# Nanobody swaps at the surface of a *Fusarium oxysporum* ketoreductase-domain protein

The target is the ketoreductase (KR) domain-containing protein from *Fusarium oxysporum*, shown here as what may be one domain of it.

Target sequence: MSSYVISGVSRGIGFELLRQLSENPANSVFGLVRNKAAVETKVAAEIGRSNIYIIQADTTDPDALKKAAQVVSEKTNGTLDYIIA

Starting nanobody (VHH) sequence: QVQLQESGGGLVQPGGSLRLSCSASGSGISIELMGWYRQALGKQRELVANITSGGRTSYIDSVKGRFTISRDNAKNMVYLQMNSLKPEDTAVYFCNALIRTRARRYEIDDYWGQGTQVTVSS

Co-folded model of the target and the binder:
Amino acid sequence: MSSYVISGVSRGIGFELLRQLSENPANSVFGLVRNKAAVETKVAAEIGRSNIYIIQADTTDPDALKKAAQVVSEKTNGTLDYIIA
Amino acid sequence: QVQLQESGGGLVQPGGSLRLSCSASGSGISIELMGWYRQALGKQRELVANITSGGRTSYIDSVKGRFTISRDNAKNMVYLQMNSLKPEDTAVYFCNALIRTRARRYEIDDYWGQGTQVTVSS
């Protein structure tokens, strides 16, 4: 089981990482987005896996990153394996 | 629509206590993280305390041992018990929550209350 936090998952490389890493249901894949884009709709239509968690966070805000880390820690029982910027 | 509402602020003397409450309302909500921030006049908003859905807590150093955060998951409530209050604790206190709704099952979004004033003065 591995846990991944990916910055910038609304499109491009970040979204593709979200797609590929979530293929293993033992992985927990967390994506950070700055804006409430249509990421929910895109994930539901193109991936649809239950091991994906999208957190709205401005990555220039240290408090937002700390809050995201607390949610990740709770969902992974305190284990985070990979951070991908 | 998700809404957060604070209560319990007020005026108290140094050494006194207050209990802040925050309710989260909305259809089909799952609250991943709840907590309190504060903003003193002329300063930036700062974290005070957070609590996860599983009950794990985090505090800034200046309030450890004096403040206690707790939550009631059945009522979607979070509380901040503030003991041994100091003038430096004077601020507007904001409830904050990271919430996922049934309608948007992949996204965990950030929500804020309107704030409640806490004043600690002689």

Structures and binding effects alike are predictions, obtained by having a model generate each interface and then scoring it; nothing here is measured. Residues are numbered sequentially along each chain as shown.

## CDR1 and the Tyr106–Glu107 stretch of CDR3

The first variant carries two swaps in the nanobody's binding loops, Leu33→Arg in CDR1 and Tyr106→His in CDR3. Together they are predicted to destabilize the complex severely, and the starting design remains the current lead. In that lead, Leu33 packs on target residues Lys67 and Gln70, which lie on a helix. Tyr106 packs on Glu40, Val43, Ala44, Gly48 and Ile52, while its backbone hydrogen-bonds to Glu40 and pairs with the backbone of Ile54. With both swaps in place, the model cannot position either new side chain reliably. One plausible factor is that Arg33 brings a positive charge towards the positive Lys67, but the pair cannot show which swap does the harm.

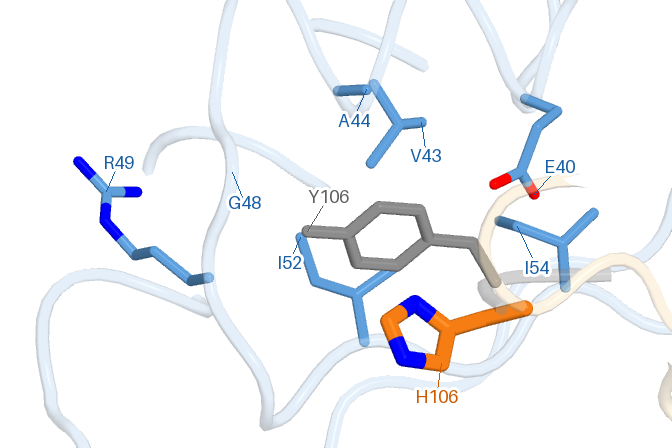
Binder swap Tyr106→His modelled onto the earlier design's pose, with the old side chain in gray, the new one in orange and target residues including Glu40, Val43, Ala44 and Ile54 in blue. Only one of the repeated predictions is pictured each time, with dashes for its possible hydrogen bonds; the description keeps to bonds found in a majority of the models.

Tyr106→Gln and Glu107→Asp, neighbors in CDR3, make up the next variant. It is predicted to weaken binding by a wide margin, so neither swap is carried forward. Glu107 in the current lead lies against Glu40 and Ile54; its side chain hydrogen-bonds to the backbone of Glu40, even though the two acids place like charges close together. Neither Gln106 nor Asp107 receives a trustworthy position in the model. Gln106 has no aromatic ring to cover the surface under Tyr106, which may contribute, although the effects of the two swaps cannot be separated.

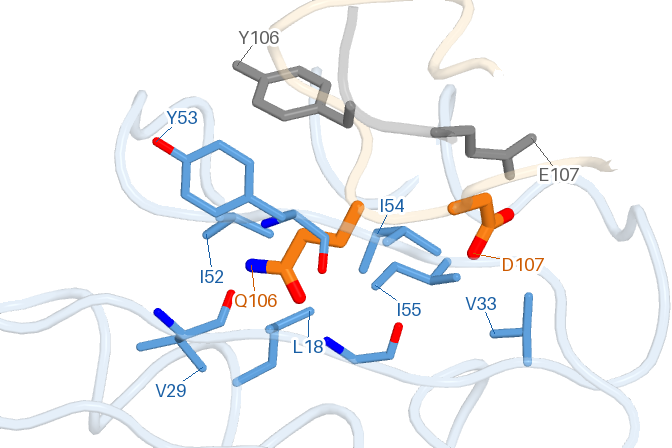
Binder swaps Tyr106→Gln and Glu107→Asp modelled onto the earlier design's pose, near target residues Ile52, Tyr53, Ile54 and Ile55.

## CDR1 and CDR2 beside Lys66, Gln70 and Glu74

Here the swaps are Glu32→Asp in CDR1 and Thr52→Asn in CDR2. The pair is predicted to destabilize the complex strongly, and the current lead stands. Glu32 forms a salt bridge with target Lys75 and packs on Val71, whereas Thr52 packs on Glu74 and hydrogen-bonds to it. In the variant, the placement of both replacements is uncertain. Aspartate keeps the negative charge of glutamate but is shorter, so it may reach Lys75 less well; how much Asn52 adds to the loss is unknown.

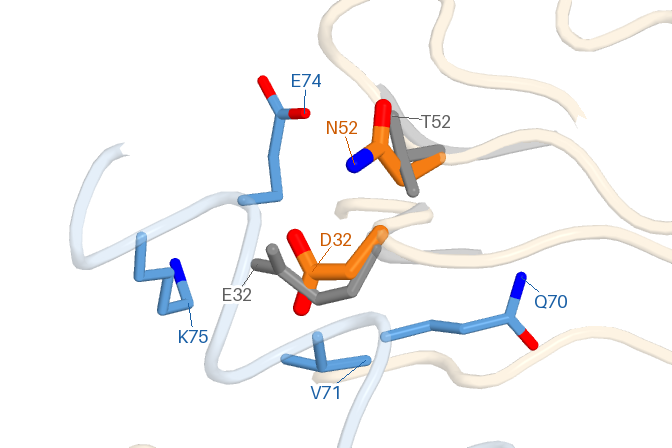
Binder swaps Thr52→Asn and Glu32→Asp modelled onto the earlier design's pose, near target residues Gln70, Val71, Glu74 and Lys75.

The next variant has a single swap, Ser58→Trp, towards the end of CDR2. It is predicted to strengthen binding, and Trp58 is carried forward into a new current lead. Ser58 makes only marginal contact with Lys66 and Gln70 on the target helix, while Trp58 packs on Lys66. Elsewhere, the framework residue Tyr37 gains contact with Asp61 and a hydrogen bond to Lys67. The likely benefit is size: a large aromatic side chain can cover the long Lys66 side chain where serine leaves it mostly exposed.

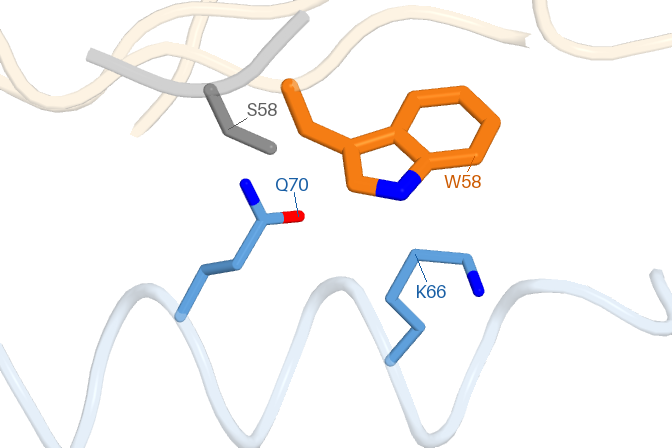
Binder swap Ser58→Trp beside target residues Lys66 and Gln70.

## CDR2 together with CDR3 residue 107

Gly54→Ala in CDR2 is combined with Glu107→Ile in CDR3. This variant is predicted to leave binding about unchanged, so the current lead keeps Gly54 and Glu107. Residue 54 hydrogen-bonds to Glu74 through its backbone, and alanine preserves that contact. At position 107, isoleucine gives up the side-chain hydrogen bond to the backbone of Glu40, but packs on Lys36 as well as on Glu40 and Ile54. Nearby, Arg104 gains a salt bridge with Glu40 while Arg105 loses its backbone hydrogen bond to the same residue. Gains and losses may roughly cancel, though the individual contributions stay hidden.

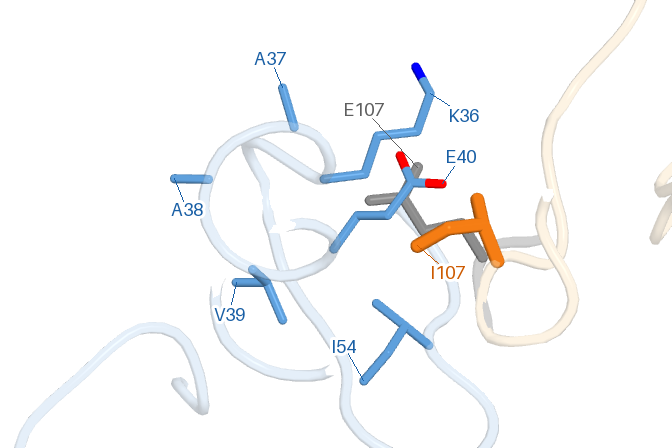
Binder swap Glu107→Ile near target residues Lys36, Val39, Glu40 and Ile54.

Thr52→Ser in CDR2 and Glu107→Leu in CDR3 come next. The combination is predicted to stabilize the complex, and both swaps join Trp58 in the current lead. Ser52 retains the hydrogen bond to Glu74 but loses threonine's packing on Gln70 and Glu74. Leu107 packs on Lys36 and Ile54, and its backbone hydrogen-bonds to Glu40. Asp109, also in CDR3, now forms a salt bridge with Lys36. Removing the negative charge of Glu107 from beside Glu40 probably helps, but this variant does not isolate that effect from the change at position 52.

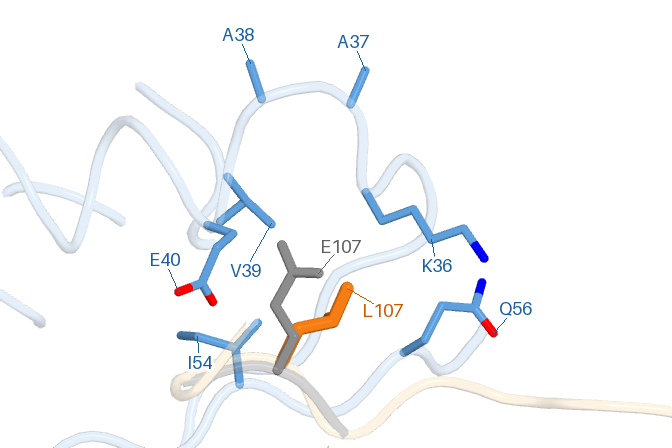
Binder swap Glu107→Leu near target residues Lys36, Glu40, Ile54 and Gln56.

Trp58→Asp returns to the CDR2 position facing Lys66. Predicted binding is essentially the same as that of the current lead, which keeps Trp58. The acid loses tryptophan's packing on Lys66 and only grazes Gln70. Framework residue Leu47 also loses its contacts with Asp63, while Tyr37 gains a hydrogen bond there. The modelled contacts do not account for the lack of a penalty. A negative charge in the neighborhood of Lys66 may offset the lost packing, but no direct salt bridge appears.

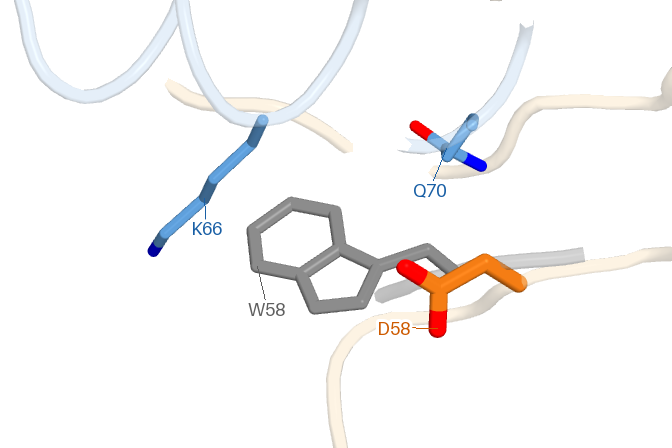
Binder swap Trp58→Asp beside target residues Lys66 and Gln70.

## CDR3 along Glu40, Ile54 and Lys67

Tyr106→His is now made alone, in the lead that carries Ser52, Trp58 and Leu107. It is predicted to weaken binding plainly, and Tyr106 stays. Histidine still packs on Val43, Ala44, Gly48 and Arg49, hydrogen-bonds through its side chain to the backbones of Arg49 and Ile52, and keeps the backbone pairing with Ile54. It loses the packing on Glu40 and Ile52, and the backbone hydrogen bonds from residues 105, 106 and 107 to Glu40 disappear. The smaller ring probably fills this surface less completely than tyrosine. The loss is milder than when the same swap accompanied Leu33→Arg, which hints that Arg33 was harmful too, although the two comparisons start from different leads.

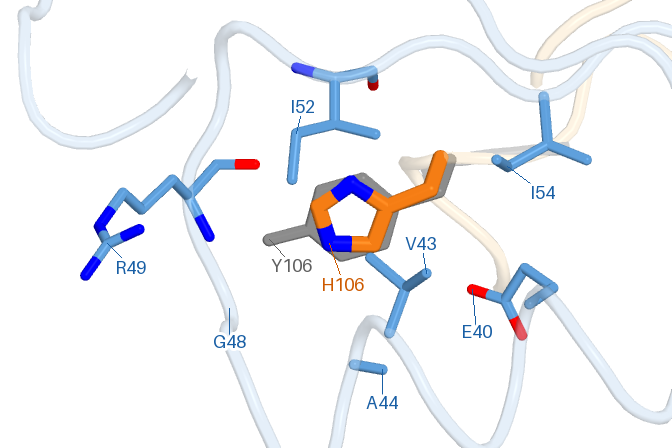
Binder swap Tyr106→His near target residues Glu40, Val43, Ala44, Arg49, Ile52 and Ile54.

In the following variant, Leu107→Val trims the neighboring CDR3 side chain. The complex is predicted to be destabilized, and the current lead retains Leu107. Valine packs on Lys36 and Glu40 but no longer on Ile54. The backbone hydrogen bonds to Glu40 from residues 105, 106 and 107 are also absent, despite a new salt bridge between Arg104 and Glu40. Valine is shorter than leucine, which may explain why it fails to cover Ile54.

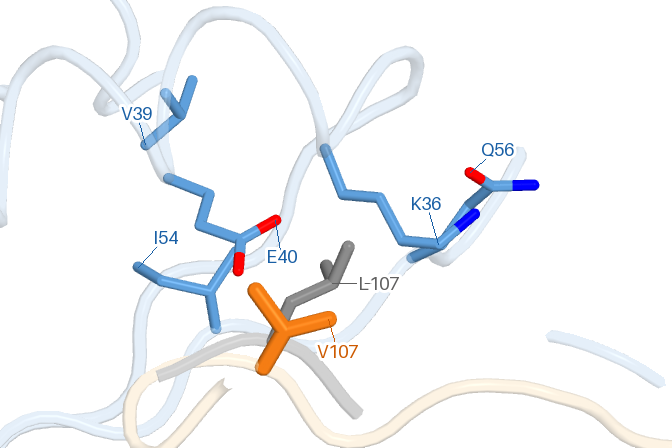
Binder swap Leu107→Val near target residues Lys36, Glu40, Ile54 and Gln56.

Ile108→Pro alters the CDR3 residue that runs beside a target strand. A very large loss of binding is predicted, and Ile108 is retained. In the current lead, its backbone pairs with those of Ile54 and Gln56, while its side chain packs on Ile55. The model gives no dependable arrangement for Pro108. Proline has no backbone N–H to offer as a hydrogen-bond donor, so it is probably a poor match for a position that relies on backbone pairing.

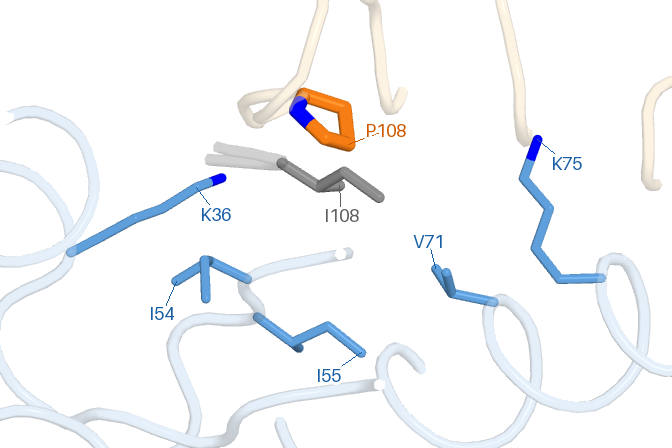
Binder swap Ile108→Pro near target residues Ile54, Ile55, Val71 and Lys75.

With Tyr106→Asp, an acid takes the place of the aromatic side chain in CDR3. This is predicted to destabilize the complex severely, leaving the current lead as it was. Asp106 keeps only the backbone pairing with Ile54. All of tyrosine's packing goes, together with its side-chain hydrogen bond to the backbone of Arg49. Arg104 gains a salt bridge with Glu40, but this does not rescue the variant. Aspartate is small and negatively charged, and is probably unwelcome so near Glu40.

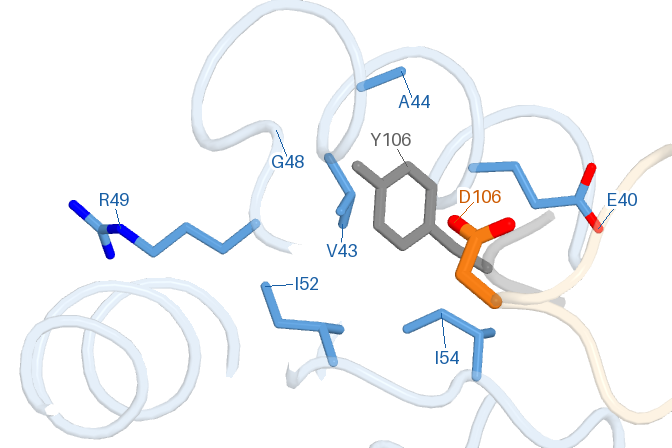
Binder swap Tyr106→Asp near target residues Glu40, Val43, Ala44, Arg49 and Ile54.

Asp110→Ile changes a residue near the end of CDR3. Binding is predicted to weaken drastically, and the current lead keeps Asp110. That aspartate forms a salt bridge with target Lys67. Ile110 has no clear resting place in the model. Its uncharged side chain cannot replace the salt bridge, which is the simplest likely reason for the loss.

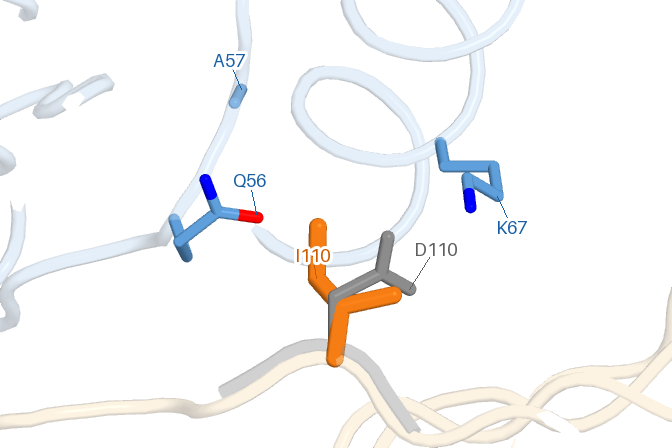
Binder swap Asp110→Ile modelled onto the earlier design's pose, near target residues Gln56, Ala57 and Lys67.

Arg104→Gly removes a long, positively charged side chain from CDR3. The prediction is a severe destabilization of the complex, so Arg104 remains. In the current lead it packs on Glu40, at the helix edge of the site. The variant's local structure is too uncertain to list new contacts. Glycine offers neither reach nor charge towards the acidic Glu40, which may be why it is so poorly tolerated.

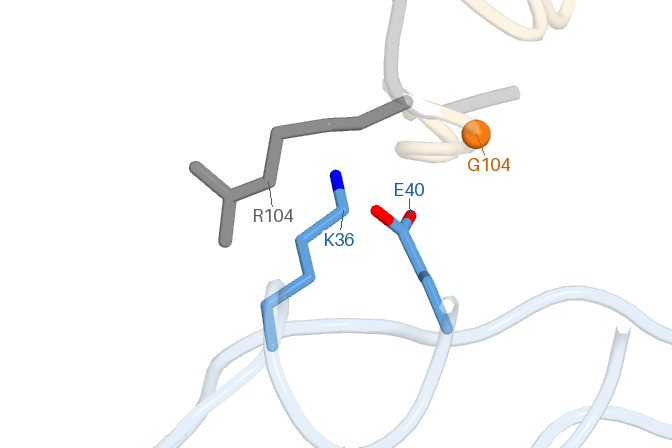
Binder swap Arg104→Gly near target residues Lys36 and Glu40.

Tyr106→Ser puts a small polar side chain at the same CDR3 position as before. It is predicted to weaken binding greatly, and the current lead is unchanged. As with aspartate, only the backbone pairing with Ile54 survives at residue 106. The packing on Glu40, Val43, Ala44, Gly48 and Ile52 is gone, and Arg105 loses its backbone hydrogen bond to Glu40. Serine carries no charge, so lost bulk is the likelier explanation here.

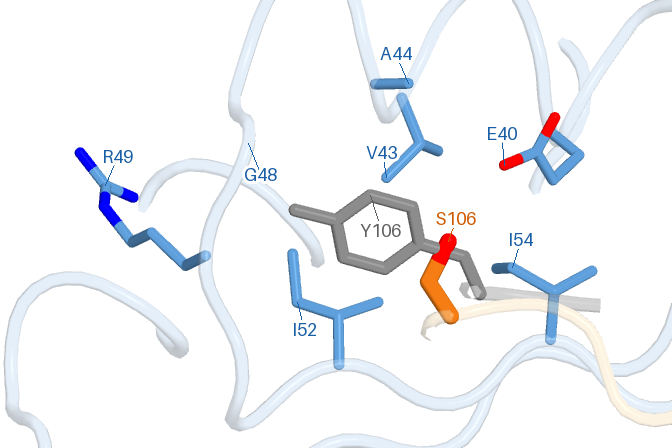
Binder swap Tyr106→Ser near target residues Glu40, Val43, Ala44, Arg49 and Ile54.

Ile108→Trp tries a much larger side chain beside the strand. The variant is predicted to destabilize the complex severely, and Ile108 stays in the current lead. Trp108 preserves the backbone pairing with Ile54 and Gln56, still packs on Ile55 and adds contact with Lys75. Around it, however, Leu98 loses its packing on Lys67, and Glu32 comes close to Glu74, which has the same charge. The bulk of tryptophan probably disturbs its neighbors more than its own added contact repays.

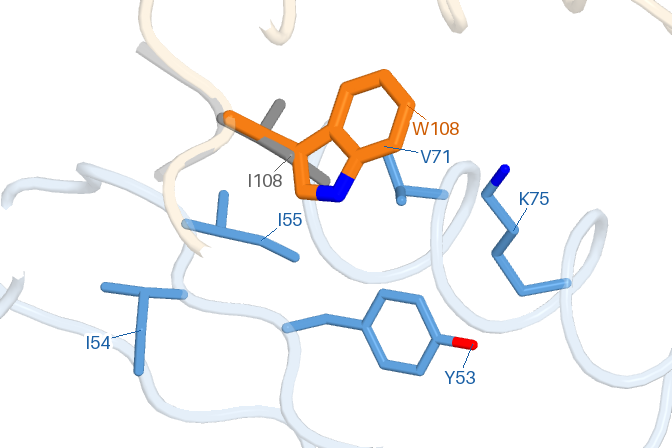
Binder swap Ile108→Trp near target residues Ile54, Ile55, Val71 and Lys75.

Tyr106→Val places a branched hydrophobic side chain in the same spot. Once more a large loss of binding is predicted, and Tyr106 is kept. The model does not resolve how Val106 would sit, so its individual contacts cannot be compared. Valine is greasy but small and lacks an aromatic ring, which suggests that hydrophobicity alone is not enough here.

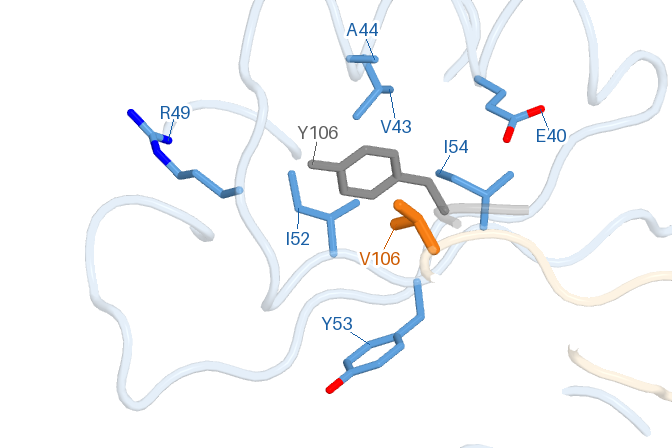
Binder swap Tyr106→Val near target residues Glu40, Val43, Ala44, Ile52 and Ile54.

## The start of CDR3 and the tip of CDR2

Leu98→Val shortens a hydrophobic residue early in CDR3. It is predicted to destabilize the complex strongly, so the current lead retains Leu98. Leucine packs on the target's Lys67, but the model offers no reliable position for valine. The shorter side chain may cover Lys67 poorly, although so large a penalty is more than this one contact readily explains.

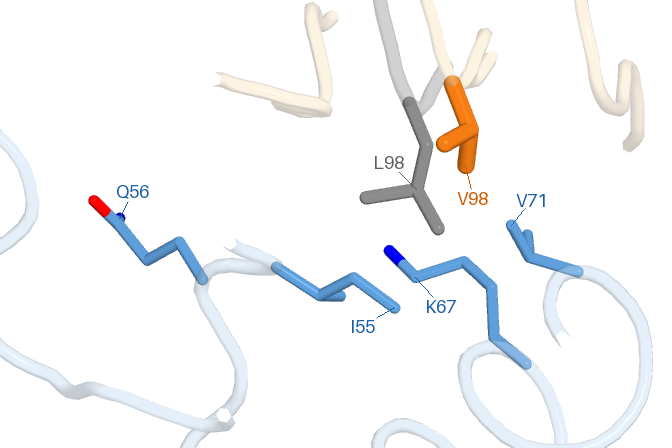
Binder swap Leu98→Val near target residues Ile55, Gln56, Lys67 and Val71.

Leu98→Lys keeps length at that position but adds a positive charge. Binding is again predicted to weaken severely, and Leu98 is not replaced. No settled contacts emerge for Lys98. Placing a lysine where leucine packs on Lys67 would bring two positive charges together, a likely source of repulsion.

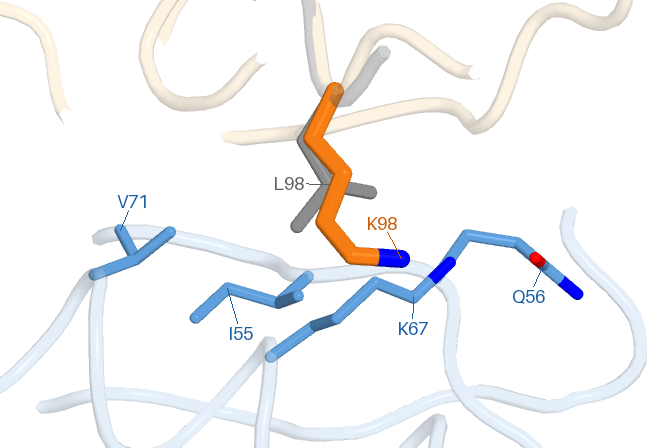
Binder swap Leu98→Lys modelled onto the earlier design's pose, near target residues Ile55, Gln56, Lys67 and Val71.

Ser53→Met lies at the tip of CDR2, near Glu74. This swap is predicted to strengthen binding, and Met53 enters the current lead. Both serine and methionine make only slight contact with Glu74, and the one listed gain is distant: Tyr106 now also packs on Arg49. These contacts do not explain the improvement. Methionine's larger hydrophobic side chain may help in a way they do not capture.

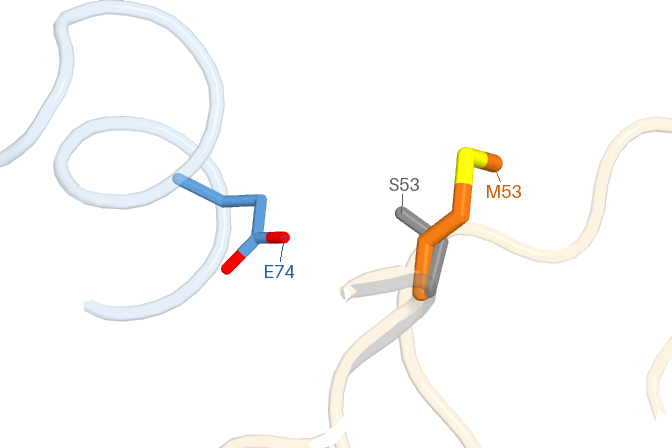
Binder swap Ser53→Met beside target residue Glu74.

The overall best design is therefore the last lead, which carries Thr52→Ser, Ser53→Met, Ser58→Trp and Glu107→Leu. Its predicted binding is far stronger than that of the starting nanobody, and its modelled interface is confident.

Final nanobody sequence: QVQLQESGGGLVQPGGSLRLSCSASGSGISIELMGWYRQALGKQRELVANISMGGRTWYIDSVKGRFTISRDNAKNMVYLQMNSLKPEDTAVYFCNALIRTRARRYLIDDYWGQGTQVTVSS

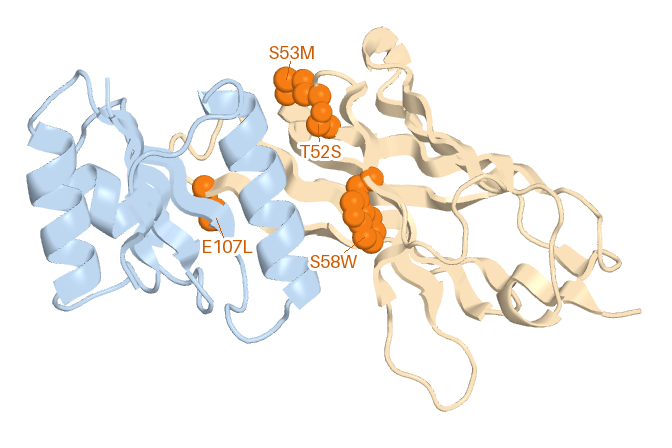
The whole final complex, with the target in pale blue, the nanobody in pale orange and the side chains that differ from the start shown as orange spheres.

## What this target wants from a binder

The predictions favor a CDR3 that lies along the target's Ile54–Gln56 strand and reaches Glu40. Tyrosine is the best choice tried at position 106: histidine alone costs less than aspartate, serine or valine, which fits a need for a broad aromatic side chain. At 107, leucine is favored over valine; its advantage over glutamate was seen only alongside Thr52→Ser. Position 108 suits isoleucine, with proline and the bulky tryptophan both best avoided.

Charge and fit matter around the lysines. The predictions favor an acid at 110 to meet Lys67, leucine rather than valine or lysine at 98, and arginine rather than glycine at 104, beside Glu40.

CDR2 is more permissive in places. Position 58 accepts tryptophan or aspartate about equally, with tryptophan predicted to be better than serine. Methionine is preferred over serine at 53, for reasons the contacts leave open. Serine at 52 keeps the hydrogen bond to Glu74, but its own contribution is unproven, as is the cost of asparagine there.

In CDR1, keeping Glu32 opposite Lys75 and Leu33 against Lys67 and Gln70 is the cautious choice, since their replacements were tried only in pairs. Across the site, the predictions advise against shrinking the side chains that pack at 98, 106 and 107, and against adding positive charge beside Lys67.